A strand histidine, hydrogen-bonded to the binder's backbone beside a cluster of aromatic side chains, marked the site on the target, the GAF domain of the Deinococcus radiodurans bacteriophytochrome. Nothing was measured: all structures and effects on binding were computed.

Target sequence: NLRALAEVATQTVRELTGFDRVMLYKFAPDATGEVIAEARREGLHAFLGHRFPASDIPAQARALYTRHLLRLTADTRAAAVPLDPVLNPQTNAPTPLGGAVLRATSPMHMQYLRNMGVGSSLSVSVVVGGQLWGLIACHHQTPYVLPPDLRTTLEYLGRLLSLQV

Starting 86-residue minibinder: MPEILDFLAMLFGLPLNVVDENGNYNPDELMEYLLTYVEFVFEGVEDFGEEPTEQDLRDAVDYFESKVDANLEEMYQKVKKDYGFN

In silico complex, binder last:
């Protein structure tokens, strides 16, 4: 049954990665979401059973998760790093009016970077039939460096889960 | 706690002390949530091959403001200035 599968999946991911918290967040047909399983370090706040309306997830973000199956943020305040193979935006010398350059040098974004080490997050998308079915969401309270081998393993686990749901 | 903040905490692991027991926001933590949401929106815009604009920022902050039921104009002005949208 789905709950048992979800519990095994979150426990397995936590054991493999060492993240402080691993959750499975499932989208219902009406696009509301629910945390249906959670493995976490003792003492942490629980998200299990929390529900969220679809309207709180921007449409572009849902599309982003469908196209990029694993996303890692080494600091929860830093920009997410997309996975291979496809995002190859041209990053060049600063343009005088380029917004991306302005954000990279902004004092507020630099404060984000200086706070690196406060926490890390990772998500693994579970896509079924071309639709975002759910996310494996992971948190760590300190910086987390995900080994490349483990990245590959997590992507496979996400794909395996998509076949079982 | 407003649902958008609970969602961002669930997805990005943000600090849960953003709202106290009386319903008041910690302004520094709320700013971190706002910046996280703005970057989330802006990453989506960039994934479609576009550059975020000042209007994109205004729209994101307006939506966030509506969900937290608070006046965020001062925070918006700080973020706008920081992004160089003067």
């Amino acid at each position: 049954n789905l709950r048992a599968l979800a519990e095994v999946a979150t426990q397995t991911v936590r054991e493999l990665t060492g993240f402080d918290r691993v959750m499975l967040y499932k989208f219902a047909p009406d696009a509301t979401g629910e945390v249906i399983a959670e493995a976490r370090r003792e003492g942490l706040h629980a998200f299990l059973g929390h529900r969220f309306p679809a309207s709180d997830i921007p449409a572009q973000a849902r599309a982003l998760y469908t196209r990029h199956l694993l996303r890692l943020t080494a600091d929860t305040r830093a920009a997410a790093v997309p996975l291979d193979p496809v995002l190859n935006p041209q990053t060049n010398a600063p343009t005088p009016l380029g917004g991306a350059v302005l954000r990279a040098t902004s004092p507020m974004h630099m404060q984000y970077l200086r706070n690196m080490g406060v926490g890390s997050s990772l998500s693994v998308s579970v896509v079924v039939g071309g639709q975002l079915w759910g996310l494996i969401a992971c948190h760590h309270q300190t910086p987390y460096v995900l080994p490349p081998d483990l990245r590959t393993t997590l992507e496979y686990l996400g794909r395996l889960l998509s076949l079982q749901v | 706690m407003p649902e958008i903040l609970d969602f961002l905490a669930m997805l990005f692991g943000l600090p849960l002390n953003v709202v106290d027991e009386n319903g008041n926001y910690n302004p520094d933590e709320l700013m971190e949530y706002l910046l996280t949401y703005v970057e989330f929106v802006f990453e989506g815009v960039e994934d479609f091959g576009e550059e975020p604009t000042e209007q994109d920022l205004r729209d994101a902050v307006d939506y966030f403001e509506s969900k937290v039921d608070a006046n965020l104009e001062e925070m918006y002005q700080k973020v706008k200035k920081d992004y160089g949208f003067n």

Each mutant was compared with its parent, the best design up to that point. Substituted residues belong to the binder, and their contact partners to the target.

## Mutant 1

For the Leu35Val/Glu39Tyr/Pro52Trp mutant, binding was expected to be far weaker than the parent's. In helix 2, Leu35 had rested against target Met108 and Tyr112, and Glu39 had bonded to Arg103 and His109, while loop residue Pro52 had no steady partner. The mutant could not be placed reliably, leaving the cause unresolved.

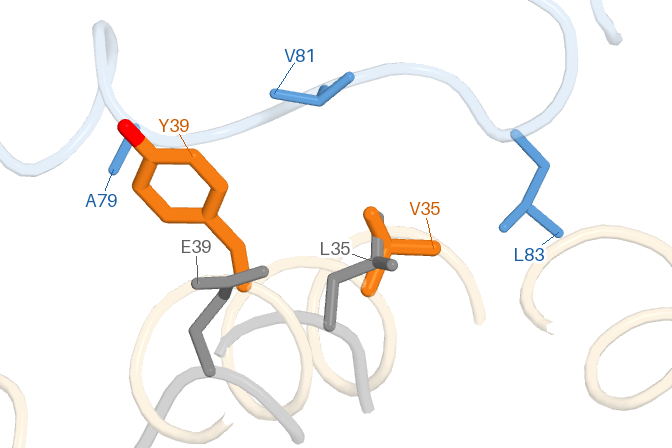
Glu39Tyr and Leu35Val near target Ala79, Val81 and Leu83, with the parent overlaid on the new pose (old side chains gray, new orange, target blue). In every panel, a dashed line is a polar contact in that particular model; the text follows the consensus of the predictions, so the two can differ.

## Mutant 2

With Met10Trp, Leu35Phe and Phe48Asp, predicted binding came out slightly weaker. In helix 1, Trp10 occupied methionine's pocket among target Met23, Tyr25, Phe47 and Phe52 and also reached Val35, Leu135 and Ala137. Phe35 added His109, and Asp48 replaced packing with polar bonds to Gln60 and Arg67. Loss of the salt bridge from binder Glu39 to Arg103 may have offset these gains.

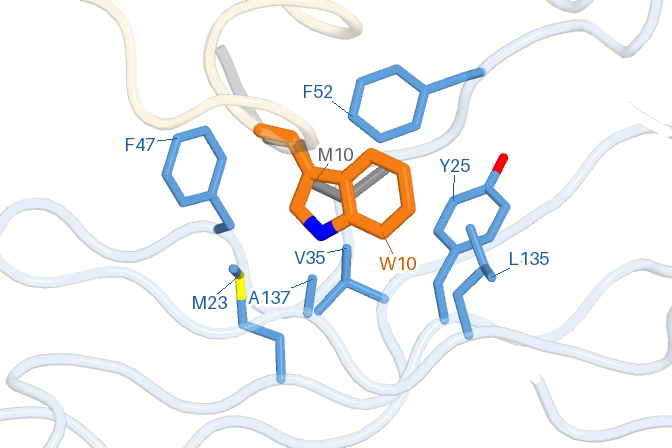
Met10Trp among target Met23, Tyr25, Phe47, Phe52 and Leu135.

## Mutant 3

Glu32Leu with Phe48Glu was predicted to stabilize the complex. Glu32 had only grazed target Tyr112, whereas leucine nestled against Tyr112, Leu113 and Met116. Glu48 kept Gln60 but gave up Ala63 and Arg67. Covering a hydrophobic patch with leucine was a plausible, though not isolated, source of the gain. Both substitutions were carried forward.

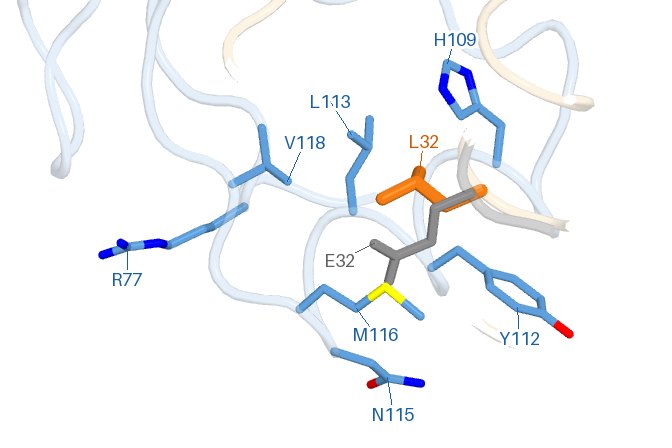
Glu32Leu beside target Tyr112, Leu113 and Met116.

## Mutant 4

The Phe12Tyr/Asp28Glu/Leu35Ile mutant was expected to bind more weakly than its parent. Positions 12 and 28, previously marginal, gained hydrogen bonds to target Arg71 and Tyr112, respectively, and Ile35 kept leucine's partners. Helix 1, however, lost packing from Phe7 to target Phe52 and from Ala9 to Phe47, suggesting an unfavorable shift.

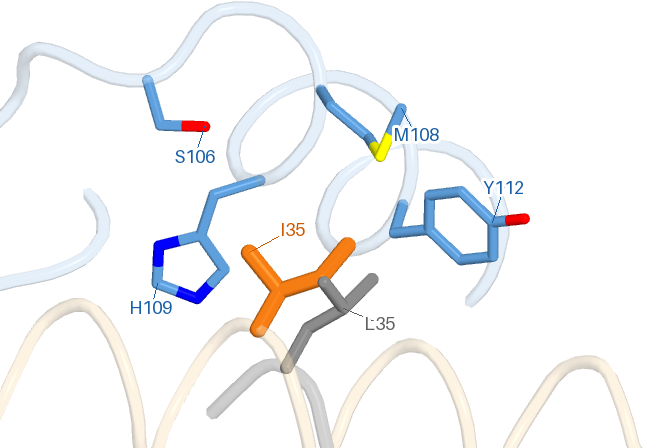
Leu35Ile beside target Met108, His109 and Tyr112.

## Mutant 5

With Asp6Leu, Leu35Phe and Asp47Ser, modelled binding came out stronger. Leu6 exchanged a hydrogen bond to target His50 for packing against His50 and Phe47. Phe35 offered Met108, His109 and Tyr112 a broader, aromatic face, which may have fitted them better. Ser47 replaced a salt bridge to Arg67 with side-chain and backbone hydrogen bonds. This mutant became the parent.

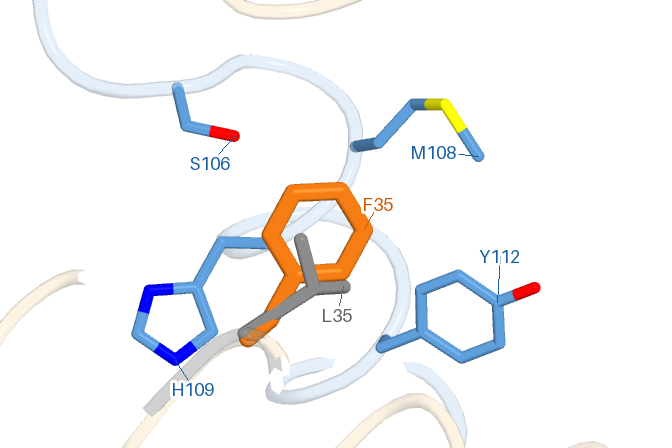
Leu35Phe beside target Met108, His109 and Tyr112.

## Mutant 6

Phe12Tyr, Glu29Gln and Tyr63His were predicted to destabilize the complex greatly. Tyr12 reached target Thr73 and Ala74, and Gln29 stayed on Met116. In helix 3, Tyr63 had hydrogen-bonded to Ser55 and Asp56, which the shorter histidine scarcely reached, a likely contributor to the loss.

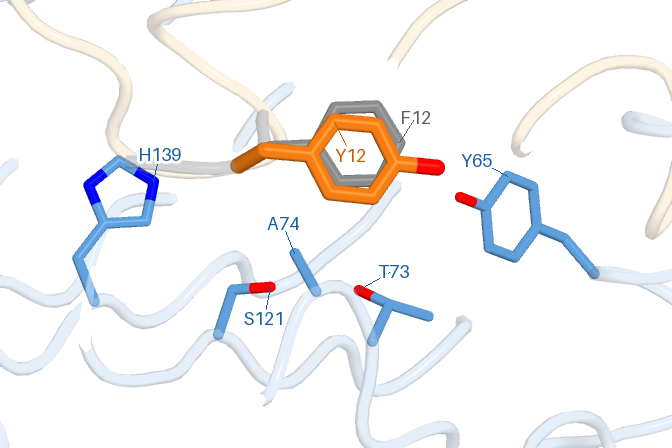
Phe12Tyr near target Tyr65, Thr73 and Ala74.

## Mutant 7

For Glu39Trp/Glu43Phe/Glu48Gln, expected binding was far weaker than the parent's. Glu39 and Glu43 had formed salt bridges with target Arg103 and Arg71, and Glu48 a hydrogen bond with Gln60. No dependable arrangement of the new complex emerged, but removing acids opposite a basic surface was plausibly costly.

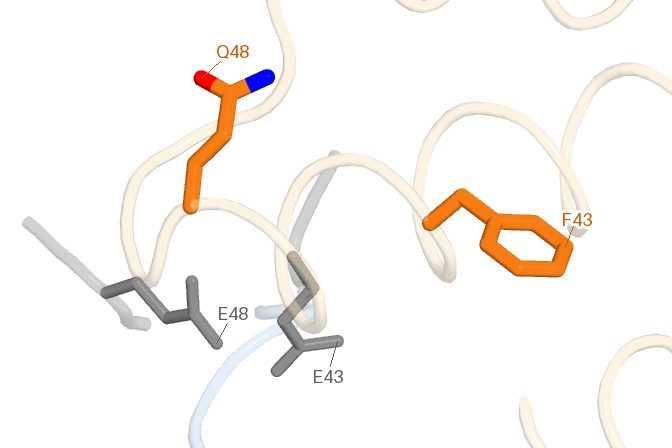
Glu48Gln and Glu43Phe, with the parent overlaid on the new pose and no target residue near enough to draw.

## Mutant 8

With Leu16Gln, Thr36His and Ser47Ile, computed binding came out much weaker. Loop residue Gln16 kept target Phe47 but lost His45. His36 leaned on Leu113 where threonine had hydrogen-bonded to His109, and Ile47 touched Arg67 without serine's hydrogen bonds. The new packing apparently could not replace these polar links.

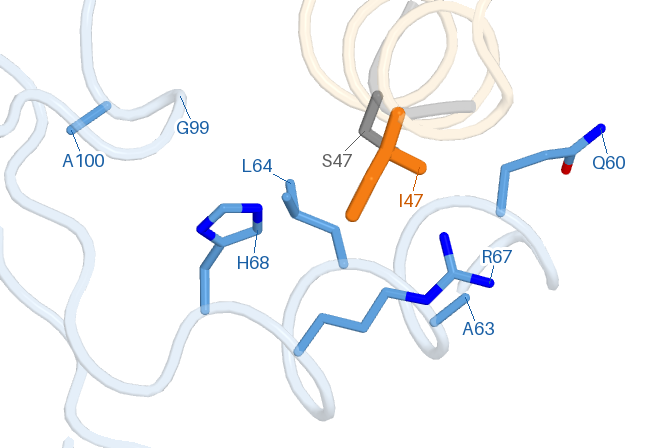
Ser47Ile beside target Leu64, Arg67 and His68.

## Mutant 9

Asp28Gly, Thr36Gln and Ser47Glu strongly destabilized the modelled complex. Glu47 gained a salt bridge to target Arg67, but Gly28 largely withdrew from Tyr112, Gln36 lost the hydrogen bond to His109, and binder Glu39 lost its bridge to Arg103. Glycine may also have loosened helix 2.

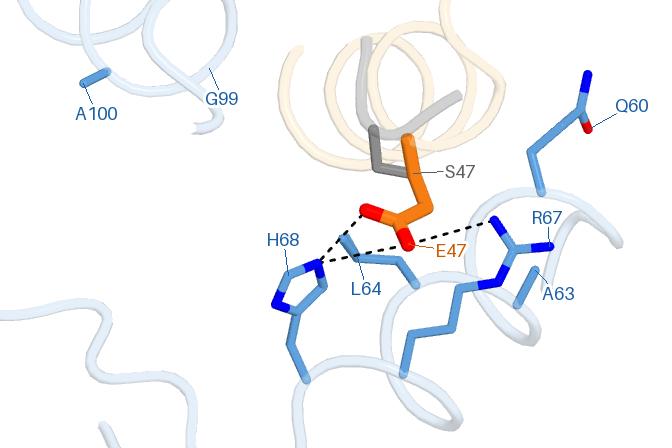
Ser47Glu beside target Leu64, Arg67 and His68.

## Mutant 10

The Glu3Ile/Glu43Trp mutant was expected to bind far more weakly. Ile3 moved from target Pro53 to Phe52 and removed a like-charge approach to Asp56. Trp43 spread onto Gly99 and Arg103 but forfeited glutamate's salt bridge to Arg71. Bulk may have suited this basic region less well than charge, although neither substitution was tested alone.

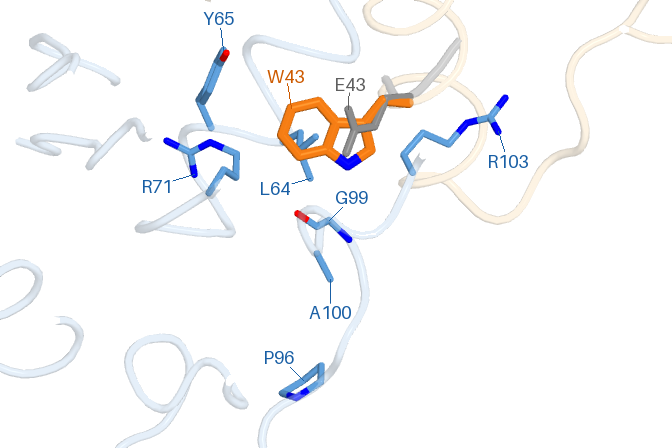
Glu43Trp among target Leu64, Arg71, Gly99 and Arg103.

## Mutant 11

With Leu6Glu, Phe12Tyr and Phe40Met, predicted binding came out stronger. Glu6 retained leucine's packing against target Phe47, His50 and Phe52 and added a hydrogen bond to His50, possibly combining the advantages of leucine and the original aspartate. Tyr12 remained peripheral, and Met40 kept Ile57 and Pro58 while releasing Ala61 and Tyr65. All three substitutions were carried forward.

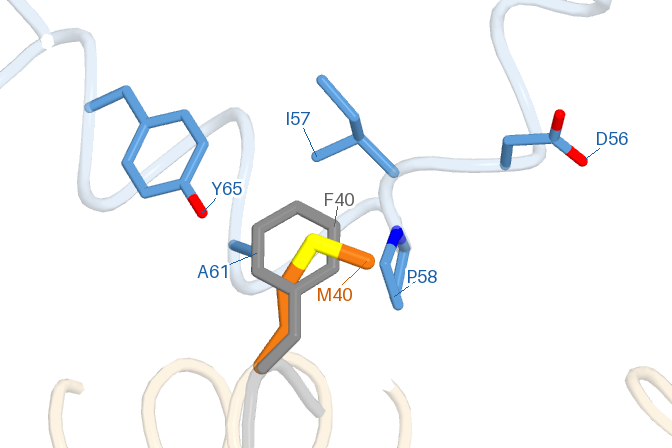
Phe40Met near target Ile57, Pro58, Ala61 and Tyr65.

## Mutant 12

Glu3Val, Gly13Thr and Asp82Ile were predicted to destabilize the complex severely. Val3 shifted from target Pro53 to Phe52. Thr13 bonded to the backbone of Ser120 but lost glycine's backbone hydrogen bond to His139, perhaps because a side chain altered the loop. In helix 4, Ile82 kept Met108 but lost aspartate's hydrogen bond to Ser106.

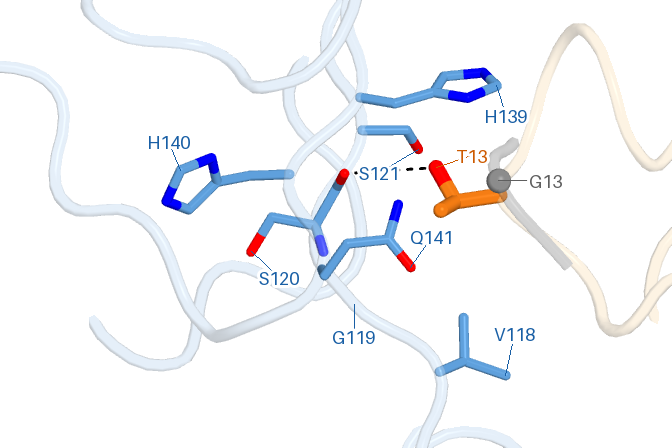
Gly13Thr near target Val118, Ser120 and His139.

## Mutant 13

For Glu3Ser/Phe35Leu/Val45Ile, binding was expected to be weaker than the parent's. Ser3 only brushed target Pro53, where glutamate had packed, and position 45 stayed marginal to Gln60. Leu35 retained Met108, His109 and Tyr112, but probably covered them less fully than the ring had.

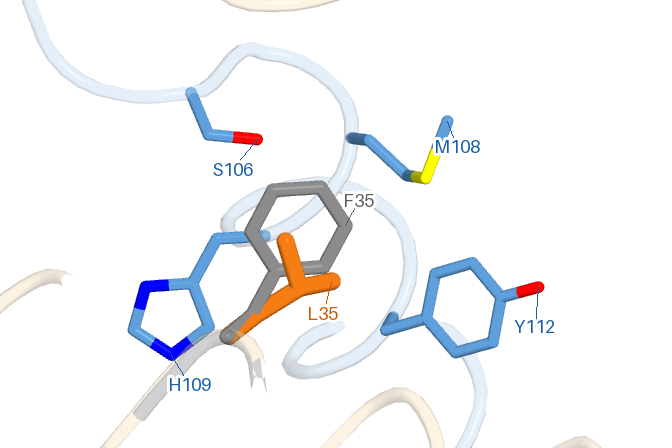
Phe35Leu beside target Met108, His109 and Tyr112.

## Mutant 14

With Glu3Ser, Met10Trp and Glu29Tyr, modelled binding came out far weaker. Ser3 gained a hydrogen bond to target Asp56, Tyr29 remained on Met116, and Trp10 again extended to Leu135 and Ala137. Binder Glu6, however, lost its contact with Phe47 and its hydrogen bond to His50, suggesting that the large indole displaced helix 1.

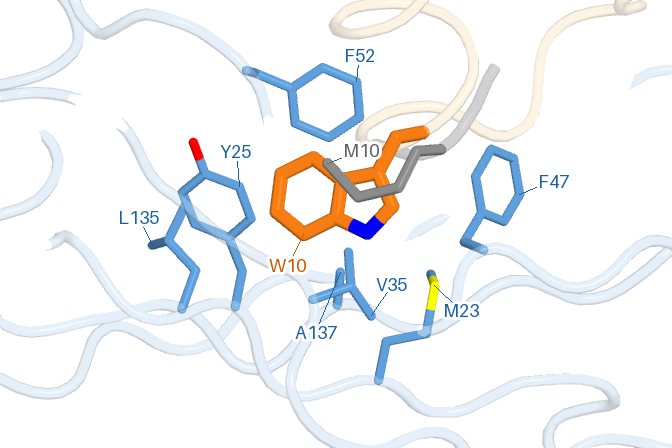
Met10Trp among target Tyr25, Phe47, Phe52, Leu135 and Ala137.

## Mutant 15

Met10Ser, Met31Leu and Gly44His greatly destabilized the computed complex. Leu31 stayed on target Tyr112, and His44 reached Gln60. Ser10 hydrogen-bonded to Tyr25 but gave up methionine's contacts with Met23, Val35 and Phe52, probably leaving the hydrophobic pocket underfilled.

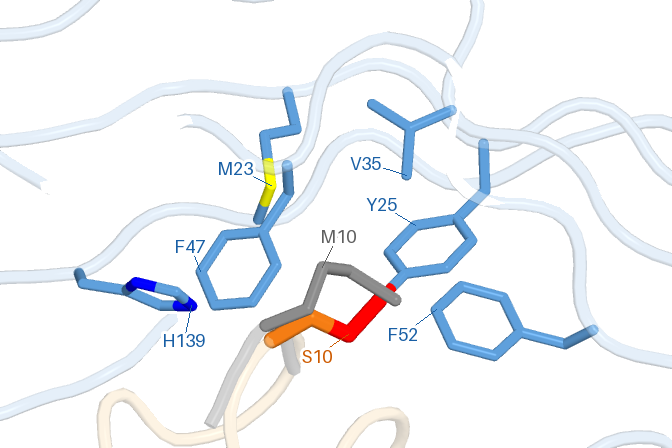
Met10Ser among target Met23, Tyr25, Val35, Phe47 and Phe52.

## Mutant 16

The Glu46Leu/Glu48Asp/Tyr63Lys mutant was expected to bind much more weakly. Leu46 traded a salt bridge with target Arg103 for packing against Gly99 and Leu102, Asp48 turned from Gln60 to pair with Arg67, and Lys63 lost tyrosine's hydrogen bond to Asp56. Binder Glu6 also left His50. The lost polar bonds plausibly outweighed the new contacts.

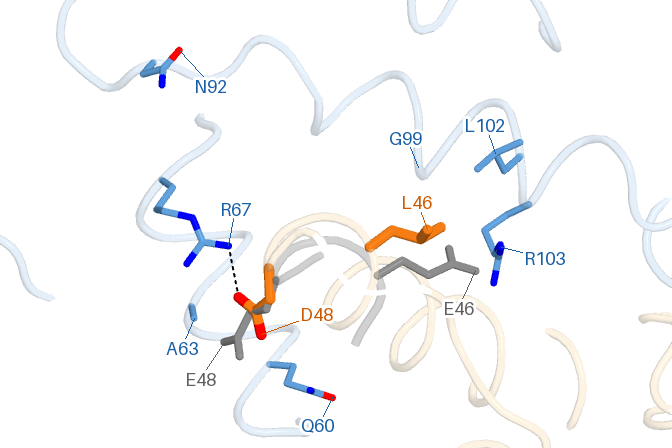
Glu46Leu and Glu48Asp near target Gln60, Arg67, Leu102 and Arg103.

## Overall comparison

Mutant 11 was the best design, with a confidently modelled interface and predicted binding far stronger than the starting design's. It differed from the start by Asp6Glu, Phe12Tyr, Glu32Leu, Leu35Phe, Phe40Met, Asp47Ser and Phe48Glu.

Final sequence: MPEILEFLAMLYGLPLNVVDENGNYNPDELMLYLFTYVEMVFEGVESEGEEPTEQDLRDAVDYFESKVDANLEEMYQKVKKDYGFN

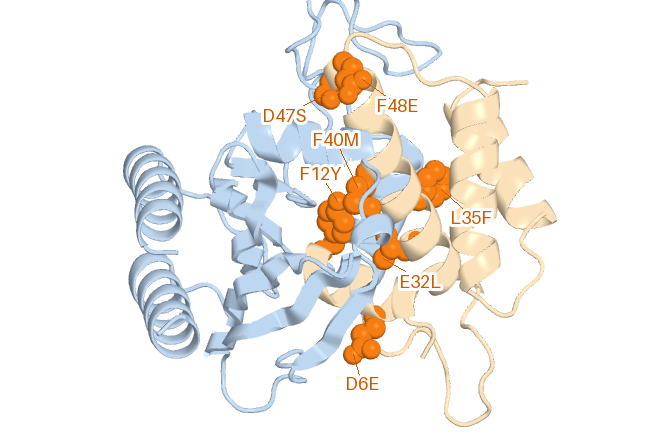
The final complex, with the target pale blue, the binder pale orange and side chains differing from the start as orange spheres.

## What the predictions favored

The predictions favored hydrophobic anchors on helices 1 and 2. On helix 1, a flexible, medium-sized Met10 filled the target pocket around Tyr25, Phe47 and Phe52, supported by binder Phe7 and by a Glu6 that both packed and hydrogen-bonded. On helix 2, aliphatic Leu32 and aromatic Phe35 covered the target surface from Met108 to Met116.

Polar side chains completed the favored interface: acids at binder positions 39, 43 and 46 near target Arg71 and Arg103, and small hydroxyl residues at 36 and 47 for His109 and Arg67. Binder Tyr63 bonded to Asp56, Asp82 to Ser106, and the Gly13 backbone to His139.

Because substitutions came in groups, these preferences remained inferences; Phe12Tyr, for example, accompanied both gains and losses. With that caution, the predictions argued against tryptophan or serine at binder position 10, branched aliphatic residues in place of Phe35, replacing Glu3, Gly13, Thr36 or Tyr63, and exchanging the acids at 39, 43 and 46 for hydrophobic bulk.